Side-chain replacements in a nanobody against an Xcc1710-like domain

The starting design was a nanobody (VHH) of 121 residues, directed at an Xcc1710-like domain-containing protein from Burkholderiales. It could not be placed on that target with any confidence. All structures and changes in binding described here were computed, and none was measured.

Target sequence: MKLQPDNSGAHQGITAYGSAFVEVNGIRYTHSIIVMPEGPVRAWPAPSFAALTHACFQDLIQTLSGSAMIELLLFGSGARLRFPSPQLMTPFVERNIALETMDSHAACRTYNILAAEGRRVAAALLVGPDA

Starting nanobody: QVQLVESGGGVVQPGRSLRLSCAASGFTFGDLSMGWYRQAPGKQRELVASIFVLVDLINYADSVKGRFTISRDNSKNTMYLQMNSLKPEDTAVYYCAKRVFLPSGGLYQYWGQGTQVTVSS

Co-folded model of the target and the binder:
């Protein structure tokens, strides 16, 4: 599916997605990624929902800490909506990082809307054939 | 200045139905999501169902899919949770919640006080 981001600046926008990929600014990714309005797309070493660990989310927090303060993290849980265990979410609660969970394609659409409004949003997307 | 008030809880037998209501008062800008959460004794609060306003997405927890239905009546500023085929596992305090972006900046979550649902024979 092709998307039309309303972002005329140099911000990262999601331009397409499919069953096993997400495209950001015309570049296709077939693995899990972290997208923020500013800065490069980052690889997220989280290959699938079943493989999520504390380490995956610690890596995510470290990535977010190296950027502008994020108001909201969108977690794209892959092909369908699945919620991480509450134990995995504890580090976000402790840091007052708001998190919304949705399937990865919904997260792409939501990210584009909020980023185009100038909100400090990040998307951590499970992407790939096993996502 | 958002206030959320839940109603419709009670004690019912397994297999029966309840409908929860969440009446919202106060004016809001930048609605992001609305939803129902529940907390059973000794457990963490969990999402049951949500409406993500920006993309018109309705989500359900796997444990309630096919049995629960979330809906809104904008004319009454009220959100509902229709709970069919209730099970003892559904026993919890149910909360409605709303998350908004304020025009001045900032993301806020508002909670109701909760309504008890008890499913027992």
């Amino acid at each position: 599916m092709k998307l039309q981001p309303d972002n005329s600046g140099a911000h990262q926008g999601i331009t397409a997605y499919g069953s096993a990929f997400v495209e950001v600014n015309g570049i296709r990714y077939t693995h899990s990624i972290i997208v923020m309005p500013e800065g490069p797309v980052r690889a997220w070493p989280a290959p699938s929902f079943a493989a999520l660990t504390h380490a995956c989310f610690q890596d995510l927090i470290q990535t977010l800490s190296g950027s502008a303060m994020i108001e909201l993290l969108l977690f794209g849980s892959g092909a369908r909506l699945r919620f991480p265990s509450p134990q995995l979410m504890t580090p976000f609660v402790e840091r007052n990082i708001a998190l919304e969970t949705m399937d990865s394609h919904a997260a792409c659409r939501t990210y584009n809307i909020l980023a185009a409004e100038g909100r400090r949003v990040a998307a951590a997307l499970l992407v790939g054939p096993d996502a | 200045q958002v206030q959320l008030v839940e109603s419709g809880g009670g004690v019912v037998q397994p297999g029966r139905s309840l409908r929860l209501s969440c009446a919202a008062s106060g004016f809001t800008f930048g609605d992001l999501s609305m939803g129902w959460y529940r907390q059973a004794p000794g457990k963490q609060r969990e999402l049951v169902a949500s409406i993500f306003v920006l993309v018109d997405l309705i989500n359900y927890a796997d444990s309630v899919k096919g049995r629960f239905t979330i809906s809104r009546d904008n004319s009454k500023n009220t959100m509902y949770l229709q709970m069919n085929s209730l099970k003892p596992e559904d026993t919890a305090v149910y909360y409605c919640a709303k998350r908004v972006f304020l025009p001045s900046g900032g993301l806020y979550q508002y909670w109701g006080q909760g309504t008890q649902v008890t499913v027992s024979s």

Residues are numbered consecutively along each chain, without an antibody numbering scheme, and belong to the nanobody unless assigned to the target. Each variant was compared with the parent sequence, meaning the best design up to that point.

The first variant combined V55Y in CDR2 with R99L and F101I in CDR3. None of the original residues had contacts that could be assigned. Set against the parent sequence, the variant's predicted affinity came out behind. Its placement was also uncertain, and the loss could not be traced to any one replacement.

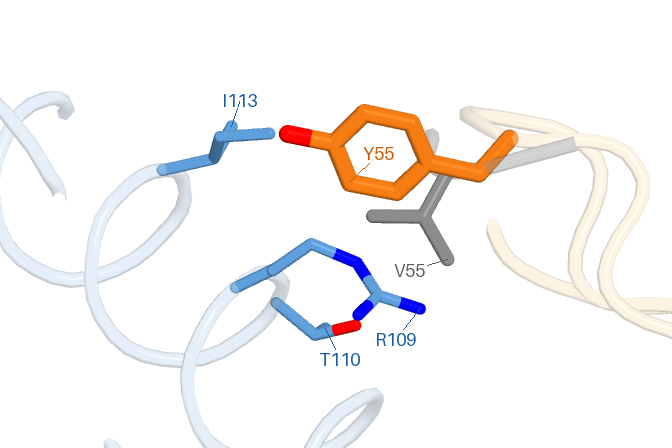
V55Y near target R109, T110 and I113, with the old side chain in gray, the new one in orange and target residues in blue. Dashes in these pictures mark polar contacts in a single prediction; some don't hold up in repeat predictions, and the text doesn't count them.

L107H replaced a CDR3 leucine whose partners were likewise unknown. Computed binding to the target was diminished. With no reliable arrangement for either complex, contacts offered no explanation.

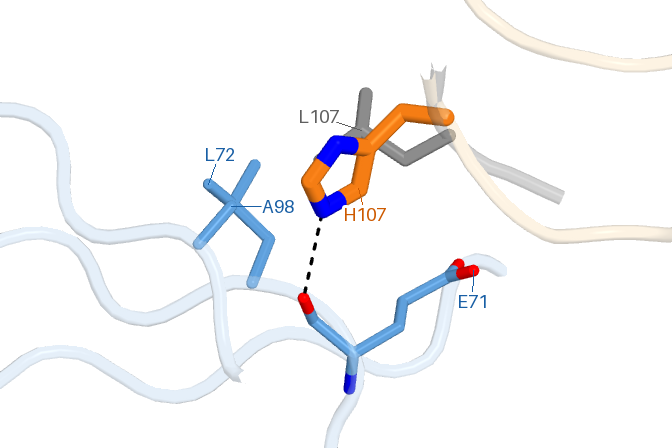
L107H with target E71, L72 and A98.

R99K exchanged one positive CDR3 side chain for another, the arginine having no defined contacts. In simulations, this variant was predicted to bind more favorably than the starting design, and it became the parent sequence. The nanobody now took up a definite position, with K99 forming a salt bridge to target E100. Since the charge was unchanged, the compact ammonium group of lysine probably fitted the site better than the broad guanidinium of arginine.

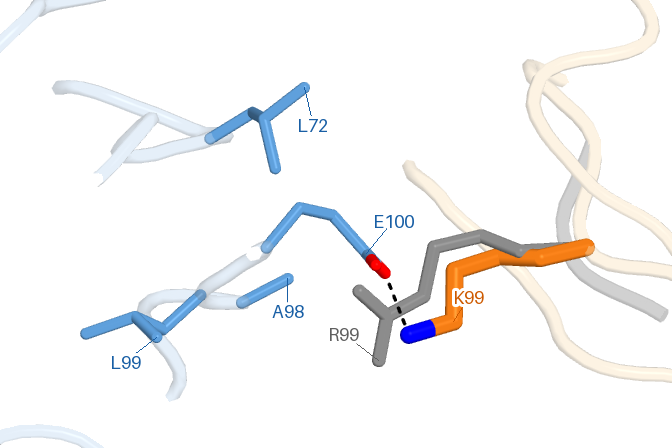
R99K with target L72, A98, L99 and E100.

L102W enlarged a CDR3 leucine that only grazed target R119. The replacement was predicted to weaken the complex. The binding arrangement became uncertain, perhaps because the bulky indole disturbed the loop, although so marginal a contact explained little.

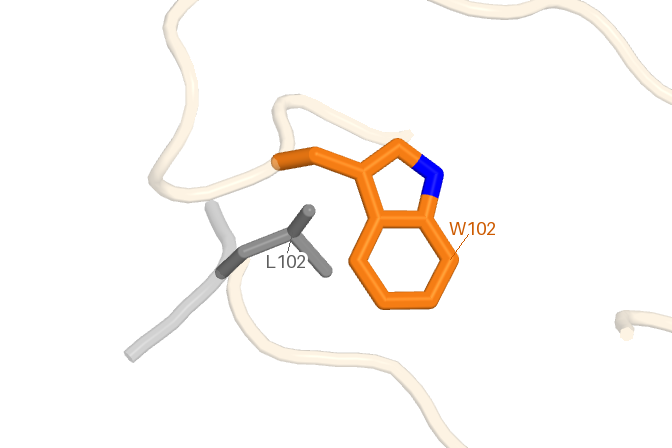
L102W, with no target residue near enough to be drawn.

F101H altered a CDR3 phenylalanine that rested against target E71, L114 and R119. The variant's modelled affinity fell far behind that of the parent sequence. No dependable complex emerged. Histidine retained a ring, but a smaller and more polar one, presumably less suited to the target leucine and the aliphatic stems of the charged residues.

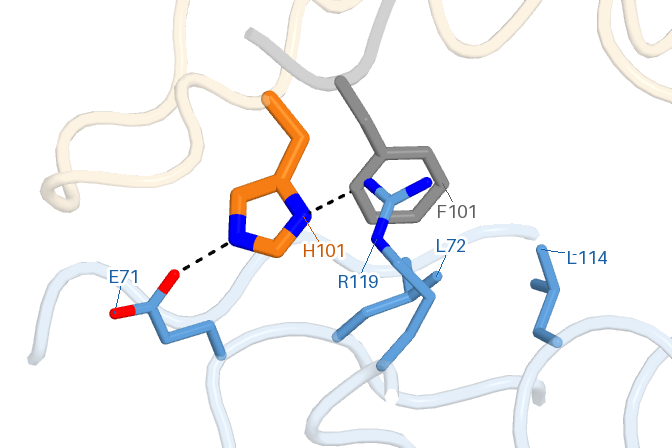
F101H with target E71, L72, L114 and R119.

F101Q put a flexible amide in place of the same ring. Predicted binding was greatly diminished, and the nanobody again lacked a settled position. The capacity to hydrogen-bond with nearby charges apparently did not substitute for nonpolar packing.

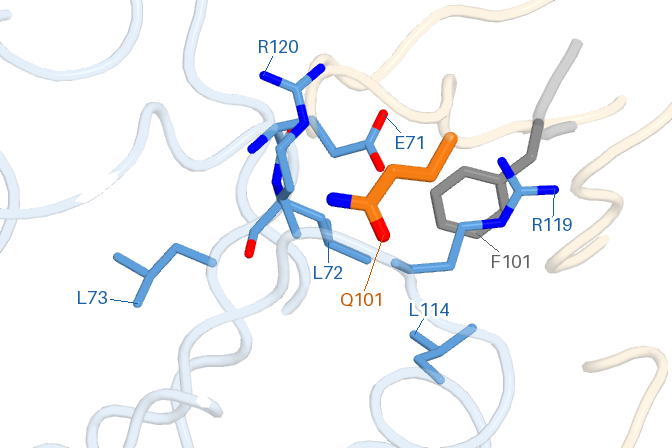
F101Q overlaid on the parent's pose, with target residues including E71, L72, L114 and R119.

G106R added a long, positive side chain to a CDR3 glycine whose backbone hydrogen-bonded to target E71. The variant was computed to bind far less favorably and could not be placed reliably. Although arginine might pair with glutamate, the loop may have needed the small size or backbone freedom of glycine.

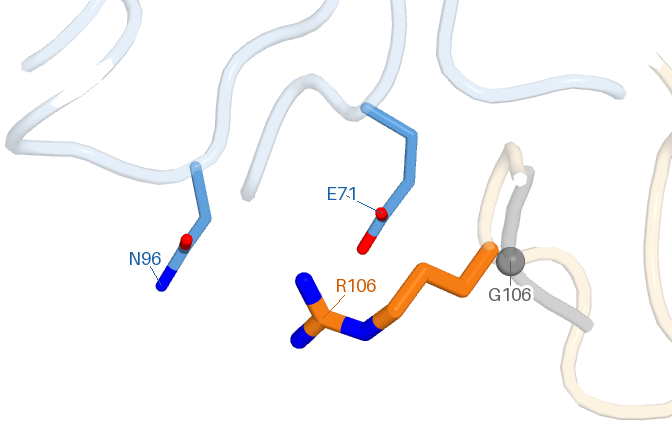
G106R with target E71 and N96.

N59Y changed a CDR2 asparagine that lay against target L81. It was predicted to weaken the complex severely. No clear binding geometry remained, which suggested that there was too little room for a tyrosine ring, even beside a hydrophobic partner.

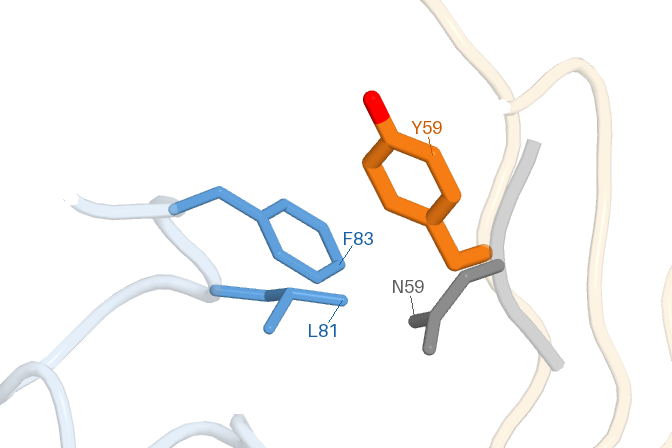
N59Y with target L81 and F83.

L57Q introduced an amide where a CDR2 leucine had packed against target M102. Its computed affinity came out far ahead, and the parent sequence thereafter carried both R99K and L57Q. Q57 formed hydrogen bonds with target D103 and R109, probably benefiting from an amide's ability to donate to a carboxylate while accepting from an arginine. Elsewhere, F52 left target E100 for target L81 and A106, and the L102 backbone bonded to target R119. The contact of L32 with target L72 and the backbone bond from G106 to target E71 were lost.

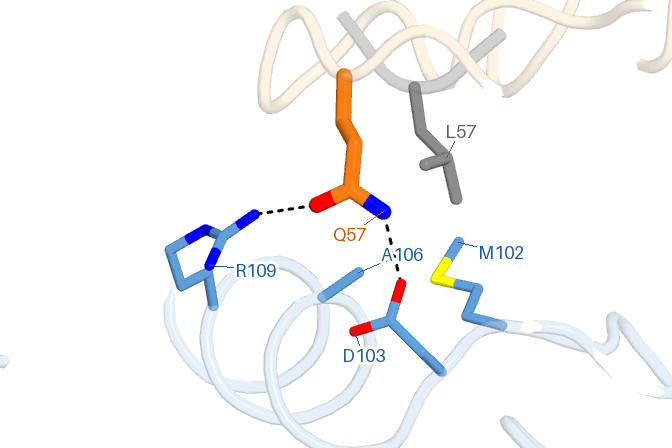
L57Q with target M102, D103, A106 and R109.

L107V shortened the CDR3 leucine that now touched target A98. Modelled binding was diminished. V107 reached both L72 and A98 of the target, but the surrounding changes that had accompanied L57Q were reversed: F52 returned to target E100, L32 and G106 regained their contacts, and L102 lost its backbone bond. That rearrangement may have outweighed the local gain.

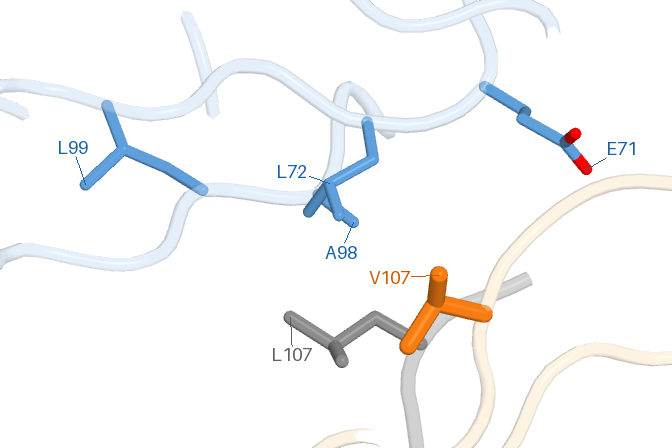
L107V with target E71, L72, A98 and L99.

G30S modified a CDR1 glycine that had no persistent contact with the target. In the simulated complex, predicted binding was much less favorable than for the parent sequence. S30 merely brushed target R119, while S33 lost its hydrogen bond to target E100 and F52 left target L81 and A106. L32 and F52 settled against target E100, and V55 against target T110. Glycine probably mattered indirectly, by permitting a loop shape that positioned its neighbors.

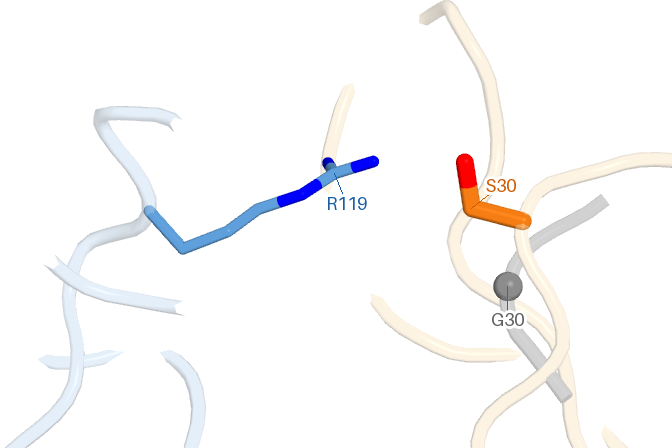
G30S with target R119.

S33D replaced the CDR1 serine that hydrogen-bonded to target E100. The calculations predicted a much weaker complex, with no trustworthy orientation. The likely cause was the exchange of a hydrogen-bond donor for a negative charge facing another carboxylate.

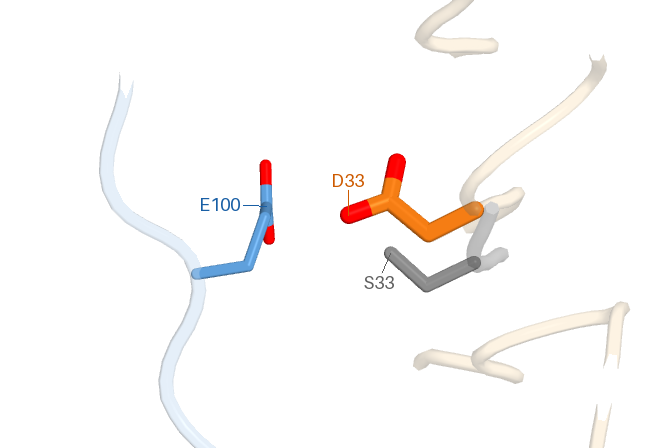
S33D with target E100.

L54N placed a polar residue of similar size at a CDR2 leucine that lay on the target's helical I113 and L114. Predicted affinity trailed that of the parent sequence by a wide margin. N54 kept only the contact with target I113, and the nanobody shifted. S33 lost its bond to target E100, F52 moved from target L81 and A106 to E100, and L32 met target L72 and E100. Hydrophobic cover of the helix thus appeared to hold the wider interface in register.

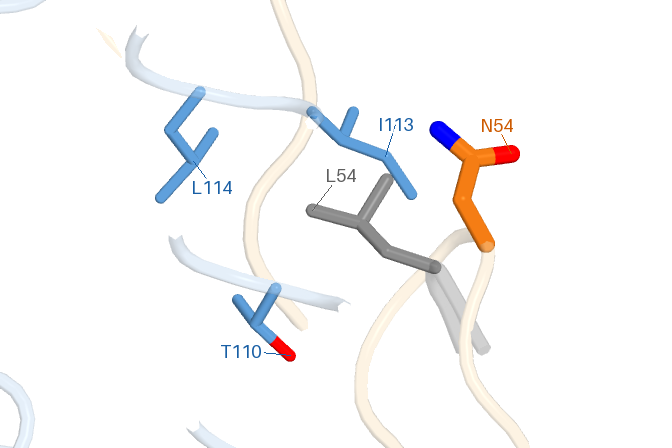
L54N with target T110, I113 and L114.

V55T swapped a methyl group for a hydroxyl in a CDR2 valine that leaned on target R109. Computed binding was sharply diminished, and the position of the nanobody became unclear. Because the two side chains are nearly identical in shape, polarity was the probable cause. An arginine can offer a packing surface as well as a charge.

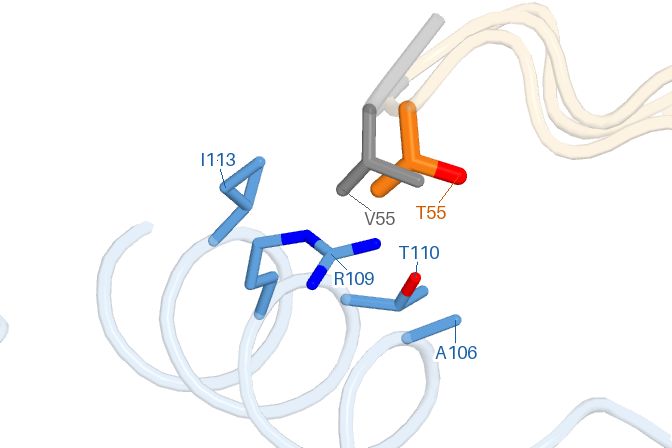
V55T with target A106, R109, T110 and I113.

K99D reversed the charge of the lysine that packed and formed a salt bridge with target E100. Simulations predicted that this variant would bind far less favorably than the parent sequence. They gave no firm placement, consistent with loss of the ion pair and repulsion between acidic groups.

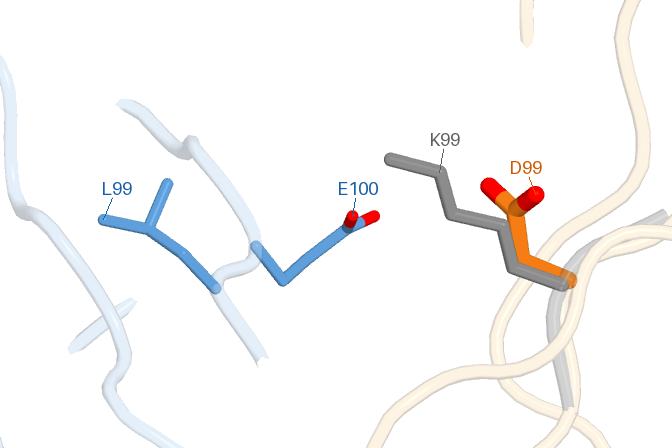
K99D overlaid on the parent's pose, with target L99 and E100.

F101M substituted a flexible, nonpolar chain for the phenylalanine, which in this parent touched target E71, L72, L114 and R119 and bonded to that arginine through its backbone. The predicted affinity came out far behind, and no well-defined complex was obtained. Taken with the histidine and glutamine variants, this suggested that the site favored a broad, rigid, nonpolar ring, and that hydrophobicity alone was insufficient.

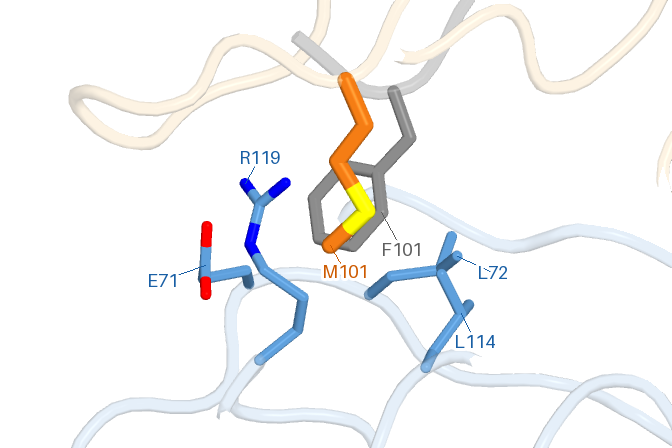
F101M with target E71, L72, L114 and R119.

Another variant combined V55I in CDR2 with V100S and L107V in CDR3. V55 had rested on target R109 and L107 on target A98, while V100 had no lasting partner. Together the replacements were predicted to strengthen the complex, and all three were kept. I55 touched target A106 as well as R109, V107 touched target L72 and A98, and S100 made no stable contact. New hydrogen bonds joined the F29 backbone to target R119 and K99 to the backbone of target L99. L32 regained target L72, while L102 lost its bond to target R119. Fuller nonpolar packing may have helped, but no single replacement could be credited, and L107V had been unfavorable on its own.

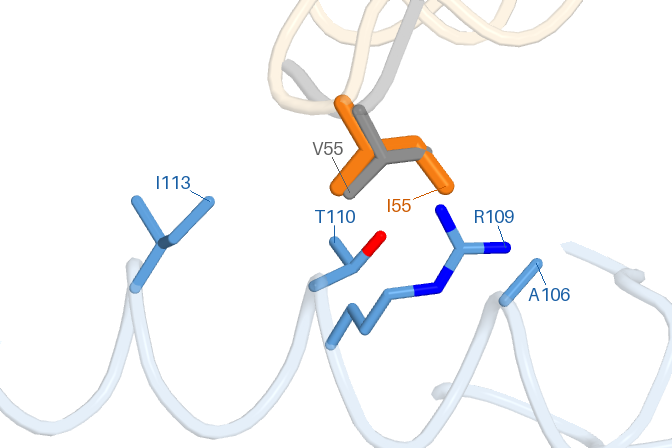
V55I with target A106, R109, T110 and I113.

The best design of the series therefore carried V55I, L57Q, R99K, V100S and L107V. It had a confidently modelled interface and was predicted to bind far better than the starting nanobody.

Final nanobody: QVQLVESGGGVVQPGRSLRLSCAASGFTFGDLSMGWYRQAPGKQRELVASIFVLIDQINYADSVKGRFTISRDNSKNTMYLQMNSLKPEDTAVYYCAKKSFLPSGGVYQYWGQGTQVTVSS

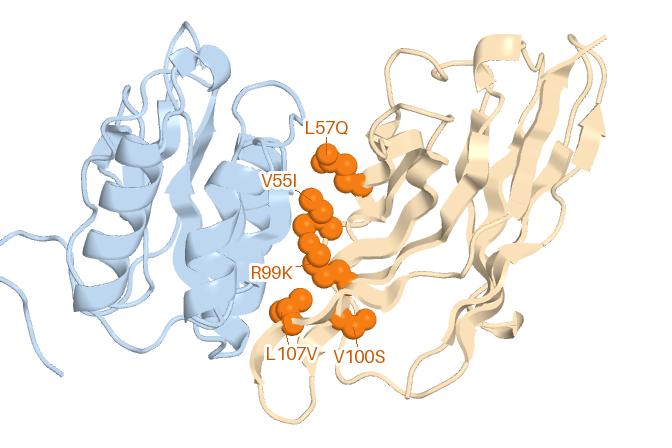
The whole final complex, with the target in pale blue, the nanobody in pale orange and side chains that differ from the start as orange spheres.

For this target, the predictions favored a broad nonpolar contact with a few well-matched polar groups. Phenylalanine was preferred at 101, against target L72, L114 and R119. Aliphatic residues were preferred at 54 and 55, over the target's helical A106, R109, I113 and L114. Around them, L32 and V107 shared target L72, F52 covered target L81, M102 and A106, N59 adjoined target L81, and framework L47 met target F83. The favored polar partners were lysine at 99 and serine at 33 for target E100, and glutamine at 57 for target D103 and R109, supplemented by backbone bonds from F29 and G106. The predictions argued against acidic residues facing target E100, polar residues at 54 and 55, polar or flexible substitutes at 101, large aromatic rings at 59 and 102, and giving up the glycines at 30 and 106.